# Mutating a helical minibinder against a bacterial DUF2393 protein

The surface this binder covered was mostly β-strand, edged by loops. Exposed phenylalanines and isoleucines gave it a hydrophobic patch, with a run of small threonine, glycine and serine residues on one side and charged residues on the other. It belonged to a bacterial DUF2393 domain-containing protein, and the partner was a 68-residue helical minibinder. Every structure and outcome here is an in silico prediction, with binding judged from the modelled interface and never measured.

Target sequence: MKIFIILLILGAGGYYGYQEFLDTSGTVKITGNIQVSQQGNFNINAPQLGPDLYMATISGTAKNTTNKPLKNVFIKYKVAGTGTSAIIFDLGPQQQMNFTTIGVQTQSKNPPFFLDNVLFEESN

Starting binder: SLEERVREAMPQIAEVAEQVVDSGKPEDEIRRLGRRLVKLHVPELSDEETKAFVEEMMRMMEEMRRRQ

Co-folded model of the target and the binder:
Amino acid sequence: MKIFIILLILGAGGYYGYQEFLDTSGTVKITGNIQVSQQGNFNINAPQLGPDLYMATISGTAKNTTNKPLKNVFIKYKVAGTGTSAIIFDLGPQQQMNFTTIGVQTQSKNPPFFLDNVLFEESN
Amino acid sequence: SLEERVREAMPQIAEVAEQVVDSGKPEDEIRRLGRRLVKLHVPELSDEETKAFVEEMMRMMEEMRRRQ
């Protein structure tokens, strides 16, 4: 059936995705660093028996190192095992933009963090 | 557990999802991006579970906007 062959070819879009992954390792250059602030005591009616709470965000830059416009750029970090992300809707050729992830509550003053994943699409 | 992973990820997903909804994109694009966002945070969900998650989140966000 020619229709099934066409659907199989469309399902092979993984080749384009794989090629984009190879280019992607340098396609969007991410820099990021953590900001940690201590949260106040919010347990007024209980003894302070637990550890202090902190709020962590990742702030940095994302640069499109190519001459092709990109869109829907997701940037995900892990902070003390908890995922956090940011989105950039449009990132033009060679454009650099700032991002800040959603805050993560943590009991650590110096939580470990790393860049977990970057997703993007090419604008057509 | 998967339930605990979902509960832990929910605040992160919801905050970014609100930005996607407020972007002014067509509803089908918003749903598509929502699915990518959910899978990014909870890759253990099946495609059907991810779709159900996104539909429930969209419903809750629409209800919250009507209450304003």

At the start, the binder's first helix lay along the target's Ile87, Phe89 and Ile102, while its second covered the target's Asn72, Phe74 and Glu121. Each step mutated the best design so far and was compared with it. All mutations are in the binder.

## Step 1: Gln19 to Phe

This mutation was predicted to impair binding severely. In helix 1, Gln19 had only grazed the target's Ile87, Phe89 and Ile102. Phenylalanine might seem to suit such neighbors, but it merely brushed Phe89 and Ile102 and no longer reached Ile87. These faint contacts do not explain so large a loss.

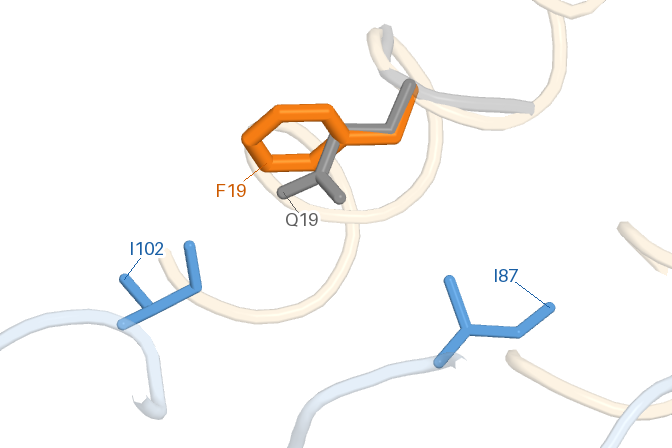
Binder Gln19 to Phe near target Ile87 and Ile102, with the old side chain in gray, the new one in orange and target residues in blue. In every panel, a dashed line is a polar contact in that particular model; the discussion ignores those that don't recur across predictions.

## Step 2: Gln12 to Trp

Predicted affinity decreased sharply. Gln12, also in helix 1, had rested against the target's Thr84 and Ile102, hydrogen bonding to Thr84 and the backbone of Gly103. The tryptophan variant could not be placed reliably on the target. Its rigid double ring may have been too broad for the site.

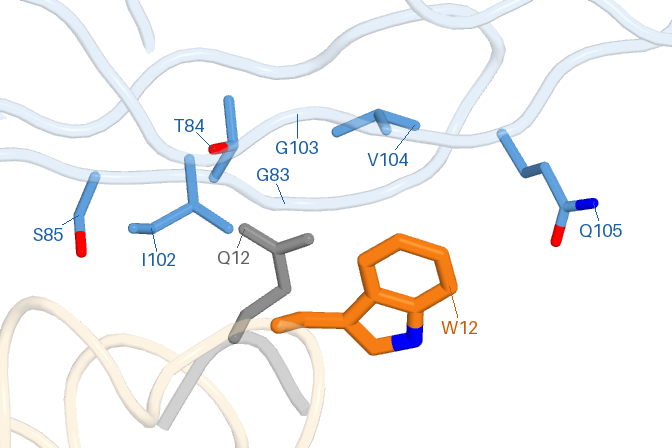
Binder Gln12 to Trp, with target residues including Thr84, Ile102 and Gly103.

## Step 3: Val20 to Ala

The change was computed to be highly unfavorable. Val20 had pressed against the target's Phe89 from helix 1, and with alanine the model found no convincing arrangement of the complex. Removing valine's methyl branches probably left a gap beside the aromatic ring.

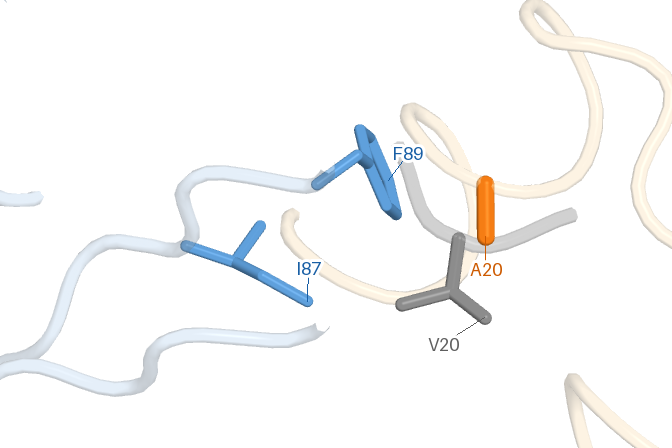
Binder Val20 to Ala, overlaid on the earlier pose beside target Ile87 and Phe89.

## Step 4: Gln12 to Trp and Glu15 to Met

Together, these mutations were predicted to impair binding greatly. Glu15 had lain against the target's Ile102, one helical turn from Gln12. Methionine is a plausible partner for isoleucine, but the binding mode was again uncertain. Since Trp12 alone had done similar damage, little could be learned about Met15 beyond its failure to compensate.

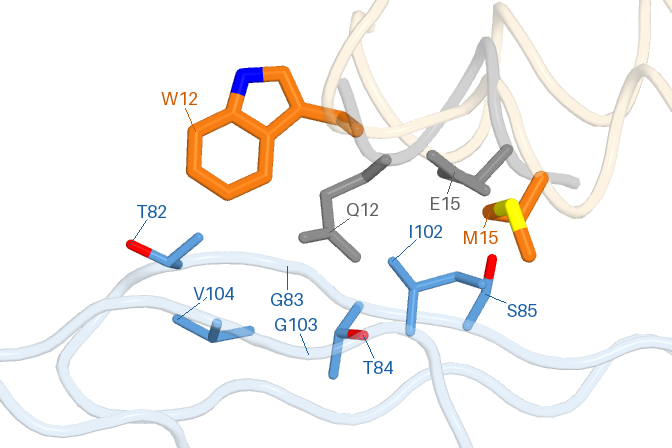
Binder Gln12 to Trp and Glu15 to Met, overlaid on the earlier pose near target Thr84, Ile102 and Val104.

## Step 5: Gln12 to Ala

Predicted affinity decreased, though less than with tryptophan. Alanine lost glutamine's hydrogen bonds and only skimmed the target's Gly83, Thr84 and Ile102. It was probably too short to offer any packing in exchange.

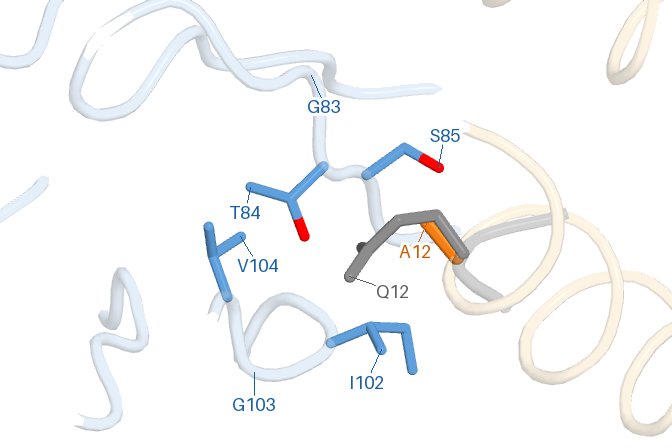
Binder Gln12 to Ala, with target residues including Gly83, Thr84 and Ile102.

## Step 6: Asp28 to Ala and His41 to Tyr

This pair in helix 2 was computed to be strongly unfavorable. Position 28 had no lasting contact with the target in either form. His41 had sat against the target's Thr84 and hydrogen bonded to Ser85. Tyrosine kept both partners, added a bond to the Ser85 backbone and reached Lys76 and Gly83. The richer contacts did not explain the loss, and this step could not assign it to either mutation.

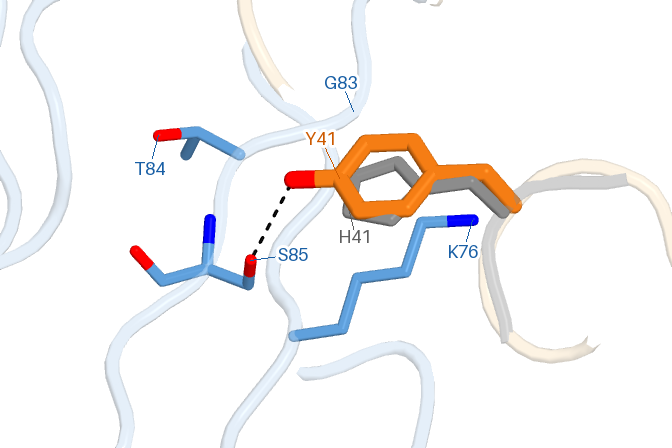
Binder His41 to Tyr near target Lys76, Gly83, Thr84 and Ser85, with the old binder overlaid on the new pose.

## Step 7: Leu37 to Phe

A large decrease in predicted affinity followed. Leu37 in helix 2 had nestled against the target's Phe74. Aromatic rings can pair well, but this variant had no dependable pose, suggesting that the space suited leucine's branched shape better than a larger, flat ring.

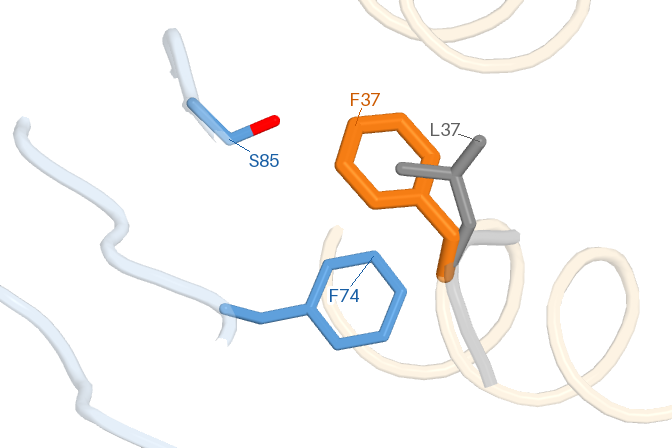
Binder Leu37 to Phe, overlaid on the earlier pose beside target Phe74 and Ser85.

## Step 8: Gln12 to Tyr

This mutation was predicted to improve binding. Tyrosine gave up the hydrogen bonds to the target's Thr84 and Gly103, kept the contact with Ile102, and extended to Thr82 and Val104. Covering this largely nonpolar surface apparently outweighed the lost bonds. A single ring may have fitted where alanine was too small and tryptophan too wide. Tyr12 was carried forward in the new best design so far.

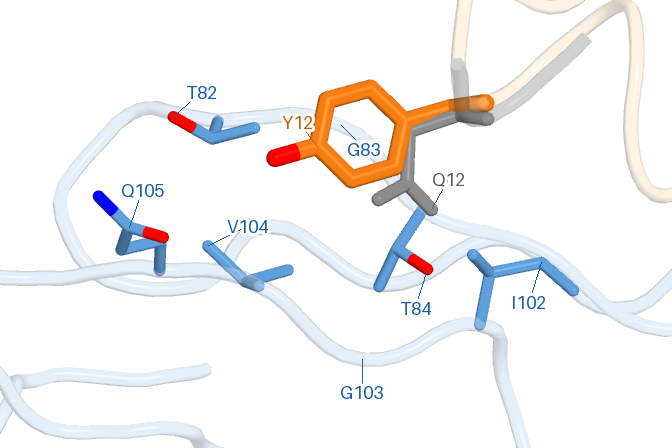
Binder Gln12 to Tyr, with target residues including Thr82, Ile102 and Val104.

## Step 9: Val16 to Phe and Arg36 to Lys

The combination was predicted to impair binding badly. Val16 in helix 1 had touched the target's Ile87 and Ile102, while Arg36 in helix 2 had formed a salt bridge with its Glu121. No trustworthy pose emerged afterward. Phenylalanine may have crowded the isoleucines, or lysine may have lacked arginine's reach and hydrogen bonding geometry; the two effects were not separated.

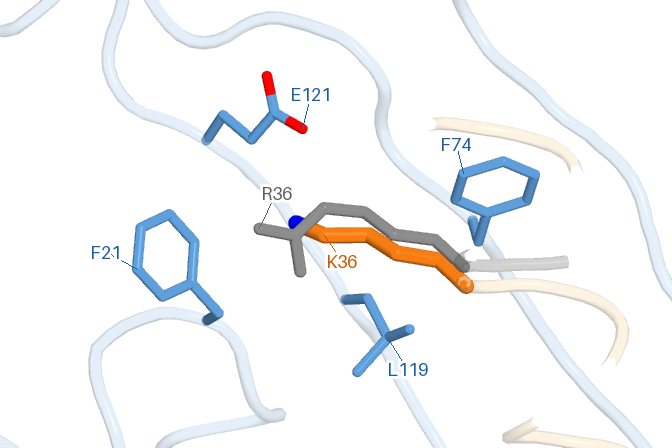
Binder Arg36 to Lys, overlaid on the earlier pose near target Phe21, Phe74, Leu119 and Glu121.

## Step 10: Asp28 to Glu

Predicted affinity was essentially unchanged. Neither side chain engaged the target consistently, so adding a methylene while keeping the charge presumably mattered little. Asp28 was retained.

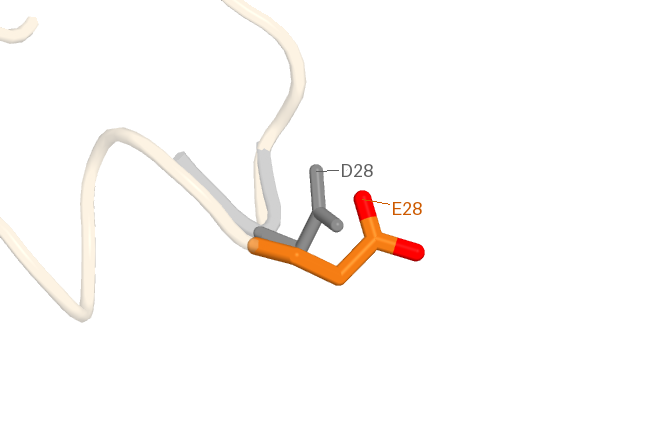
Binder Asp28 to Glu, with no target residue close enough to be drawn.

## Step 11: His41 to Tyr

On its own, this mutation was computed to be unfavorable. As in step 6, tyrosine spread beyond histidine's partners, the target's Thr84 and Ser85, to Lys76 and Gly83, and bonded to Ser85 and its backbone. The binder also shifted on the target, so accommodating the longer side chain may have compromised the fit elsewhere. The loss was smaller than in step 6, but the backgrounds differed at position 12, so the gap could not be attributed to Ala28.

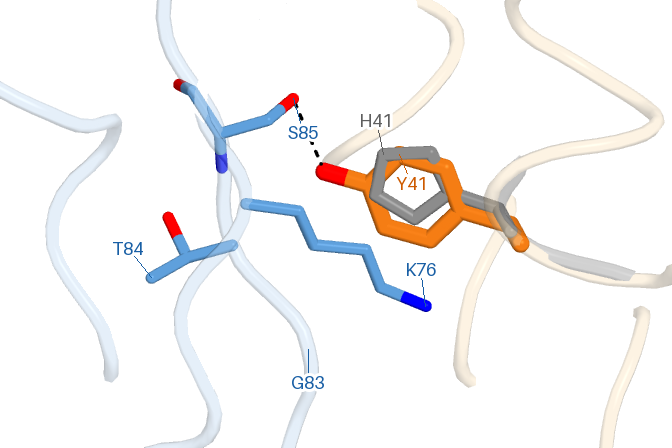
Binder His41 to Tyr beside target Lys76, Gly83, Thr84 and Ser85, with the old binder superimposed on the new pose.

## Step 12: Arg32 to Glu

The charge reversal was computed to be roughly neutral. Arg32 in helix 2 had formed a salt bridge with the target's Glu121, whereas glutamate made no persistent contact. That bridge seemed dispensable, perhaps because the binder's Arg36 could pair with the same carboxylate. The best design so far kept Arg32.

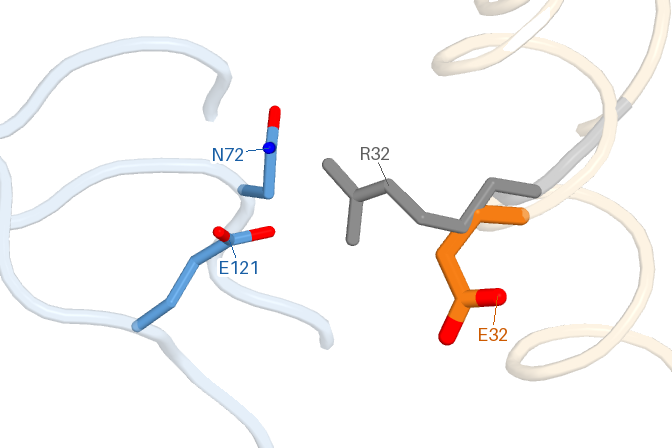
Binder Arg32 to Glu near target Asn72 and Glu121.

## Step 13: Tyr12 to Leu and Val20 to Met

Predicted affinity decreased steeply. Leucine held on to the target's Ile102 but lost Thr82 and Val104. Methionine kept Phe89 and added Phe74. Elsewhere, the binder's Lys25 gained a hydrogen bond to the target's Asn72, and its Arg36 met Phe74. Losing tyrosine's reach was a plausible cause of the decline, although the long, flexible methionine may also have contributed.

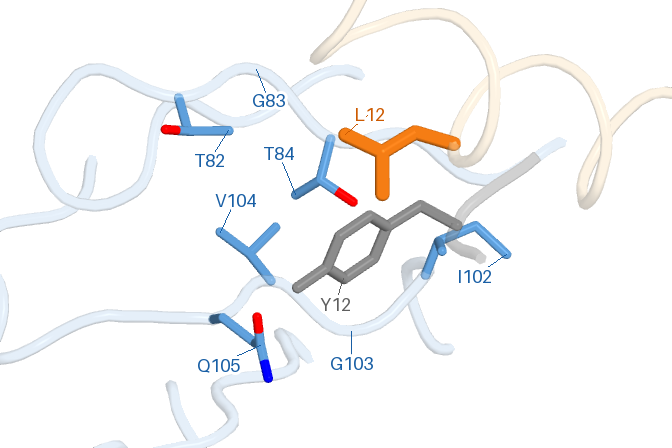
Binder Tyr12 to Leu, with target residues including Thr82, Ile102 and Val104.

## Step 14: Glu29 to Lys and Leu33 to Glu

These helix 2 mutations were computed to be very unfavorable. Glu29 had only a glancing contact with the target's Asn72, while Leu33 had leaned firmly on it. The variant's position on the target was unresolved. Putting a charge in place of leucine near the target's acidic Glu121 could have been costly, but Lys29 could not be ruled out.

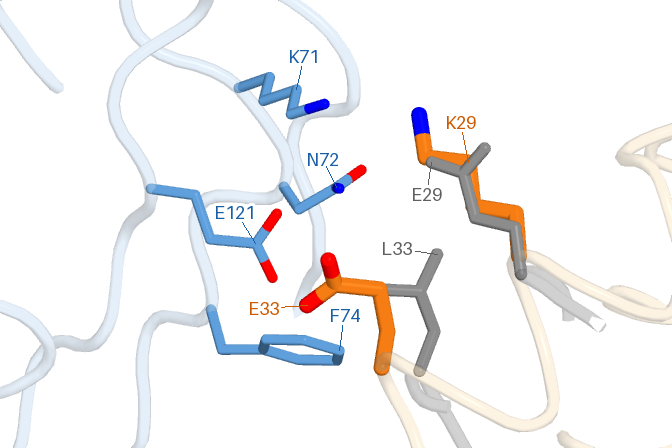
Binder Glu29 to Lys and Leu33 to Glu, overlaid on the earlier pose near target Lys71, Asn72, Phe74 and Glu121.

## Step 15: Val20 to Ile and Phe53 to Leu

Predicted affinity increased. Isoleucine preserved valine's contact with the target's Phe89 and also reached Phe74 and Ile87, probably filling the hydrophobic patch better while keeping a compact, β-branched shape. Position 53, in helix 3, stayed clear of the target before and after. Ile20 therefore offered the more direct explanation, but Leu53 might have helped through the binder's own packing. Both were carried forward.

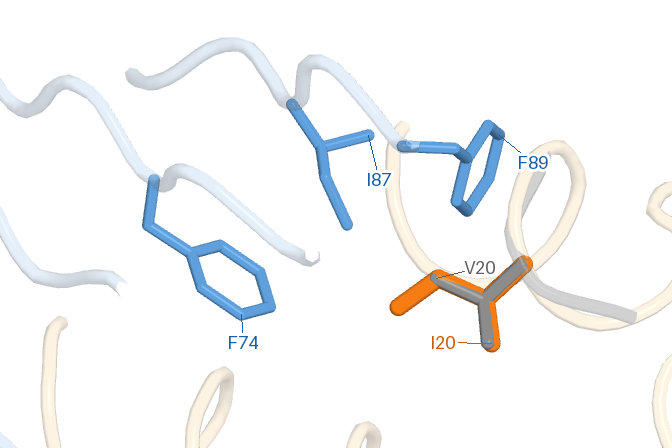
Binder Val20 to Ile beside target Phe74, Ile87 and Phe89.

## Step 16: Tyr12 to Trp and Leu33 to Ser

This pair was predicted to impair binding heavily. It removed the tyrosine lying across the target's Thr82, Ile102 and Val104 and shortened the side chain against its Asn72, leaving no credible pose. The result matched the earlier tryptophan variants, so the effect of Ser33 itself remained unknown.

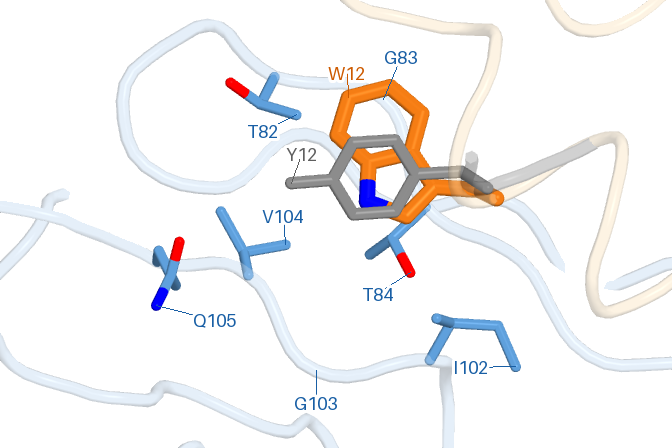
Binder Tyr12 to Trp, overlaid on the earlier pose near target Thr82, Ile102 and Val104.

## The resulting design

The best design overall came from step 15 and carried Gln12 to Tyr, Val20 to Ile and Phe53 to Leu. It was predicted to bind better than the starting design, and its interface was modelled with confidence.

Final binder: SLEERVREAMPYIAEVAEQIVDSGKPEDEIRRLGRRLVKLHVPELSDEETKALVEEMMRMMEEMRRRQ

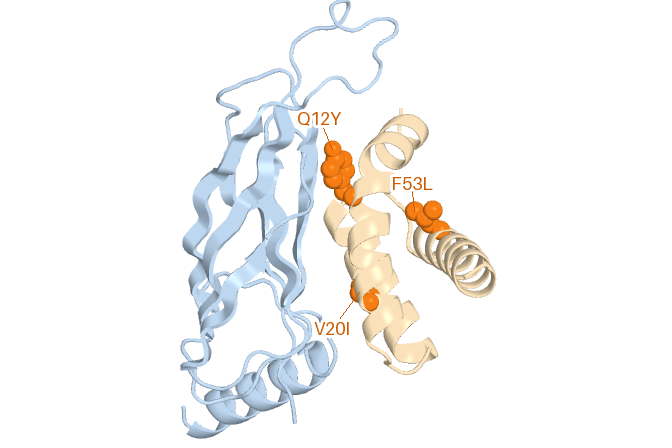
The final complex, with the target in pale blue, the binder in pale orange and side chains that differ from the start as orange spheres.

## What this target wants from a binder

The predictions favored closely fitted hydrophobic side chains along helix 1. Tyrosine was the best residue tried at binder position 12, spanning the target's Thr82, Ile102 and Val104. The best design had valine at 16, against the target's Ile87 and Ile102, and isoleucine at 20, against its Phe74, Ile87 and Phe89, although Ile20 was only tested alongside Leu53.

In helix 2, the predictions favored leucine at 37 for the target's Phe74 and histidine at 41 for its Thr84 and Ser85. The binder's Leu40, never mutated, contacted the target's Phe74, Lys76, Asn117 and Leu119. Leu33 lay against the target's Asn72, and Arg36 formed salt bridges with its Glu20 and Glu121. Both seemed worth keeping, though they were only changed in double mutants. Binder position 32 tolerated a charge reversal, and 28 a conservative swap.

The predictions argued against alanine at binder positions 12 and 20, tryptophan at 12, phenylalanine at 19 and 37, and tyrosine at 41. On this surface, shape appeared to matter more than added bulk or extra hydrogen bonds.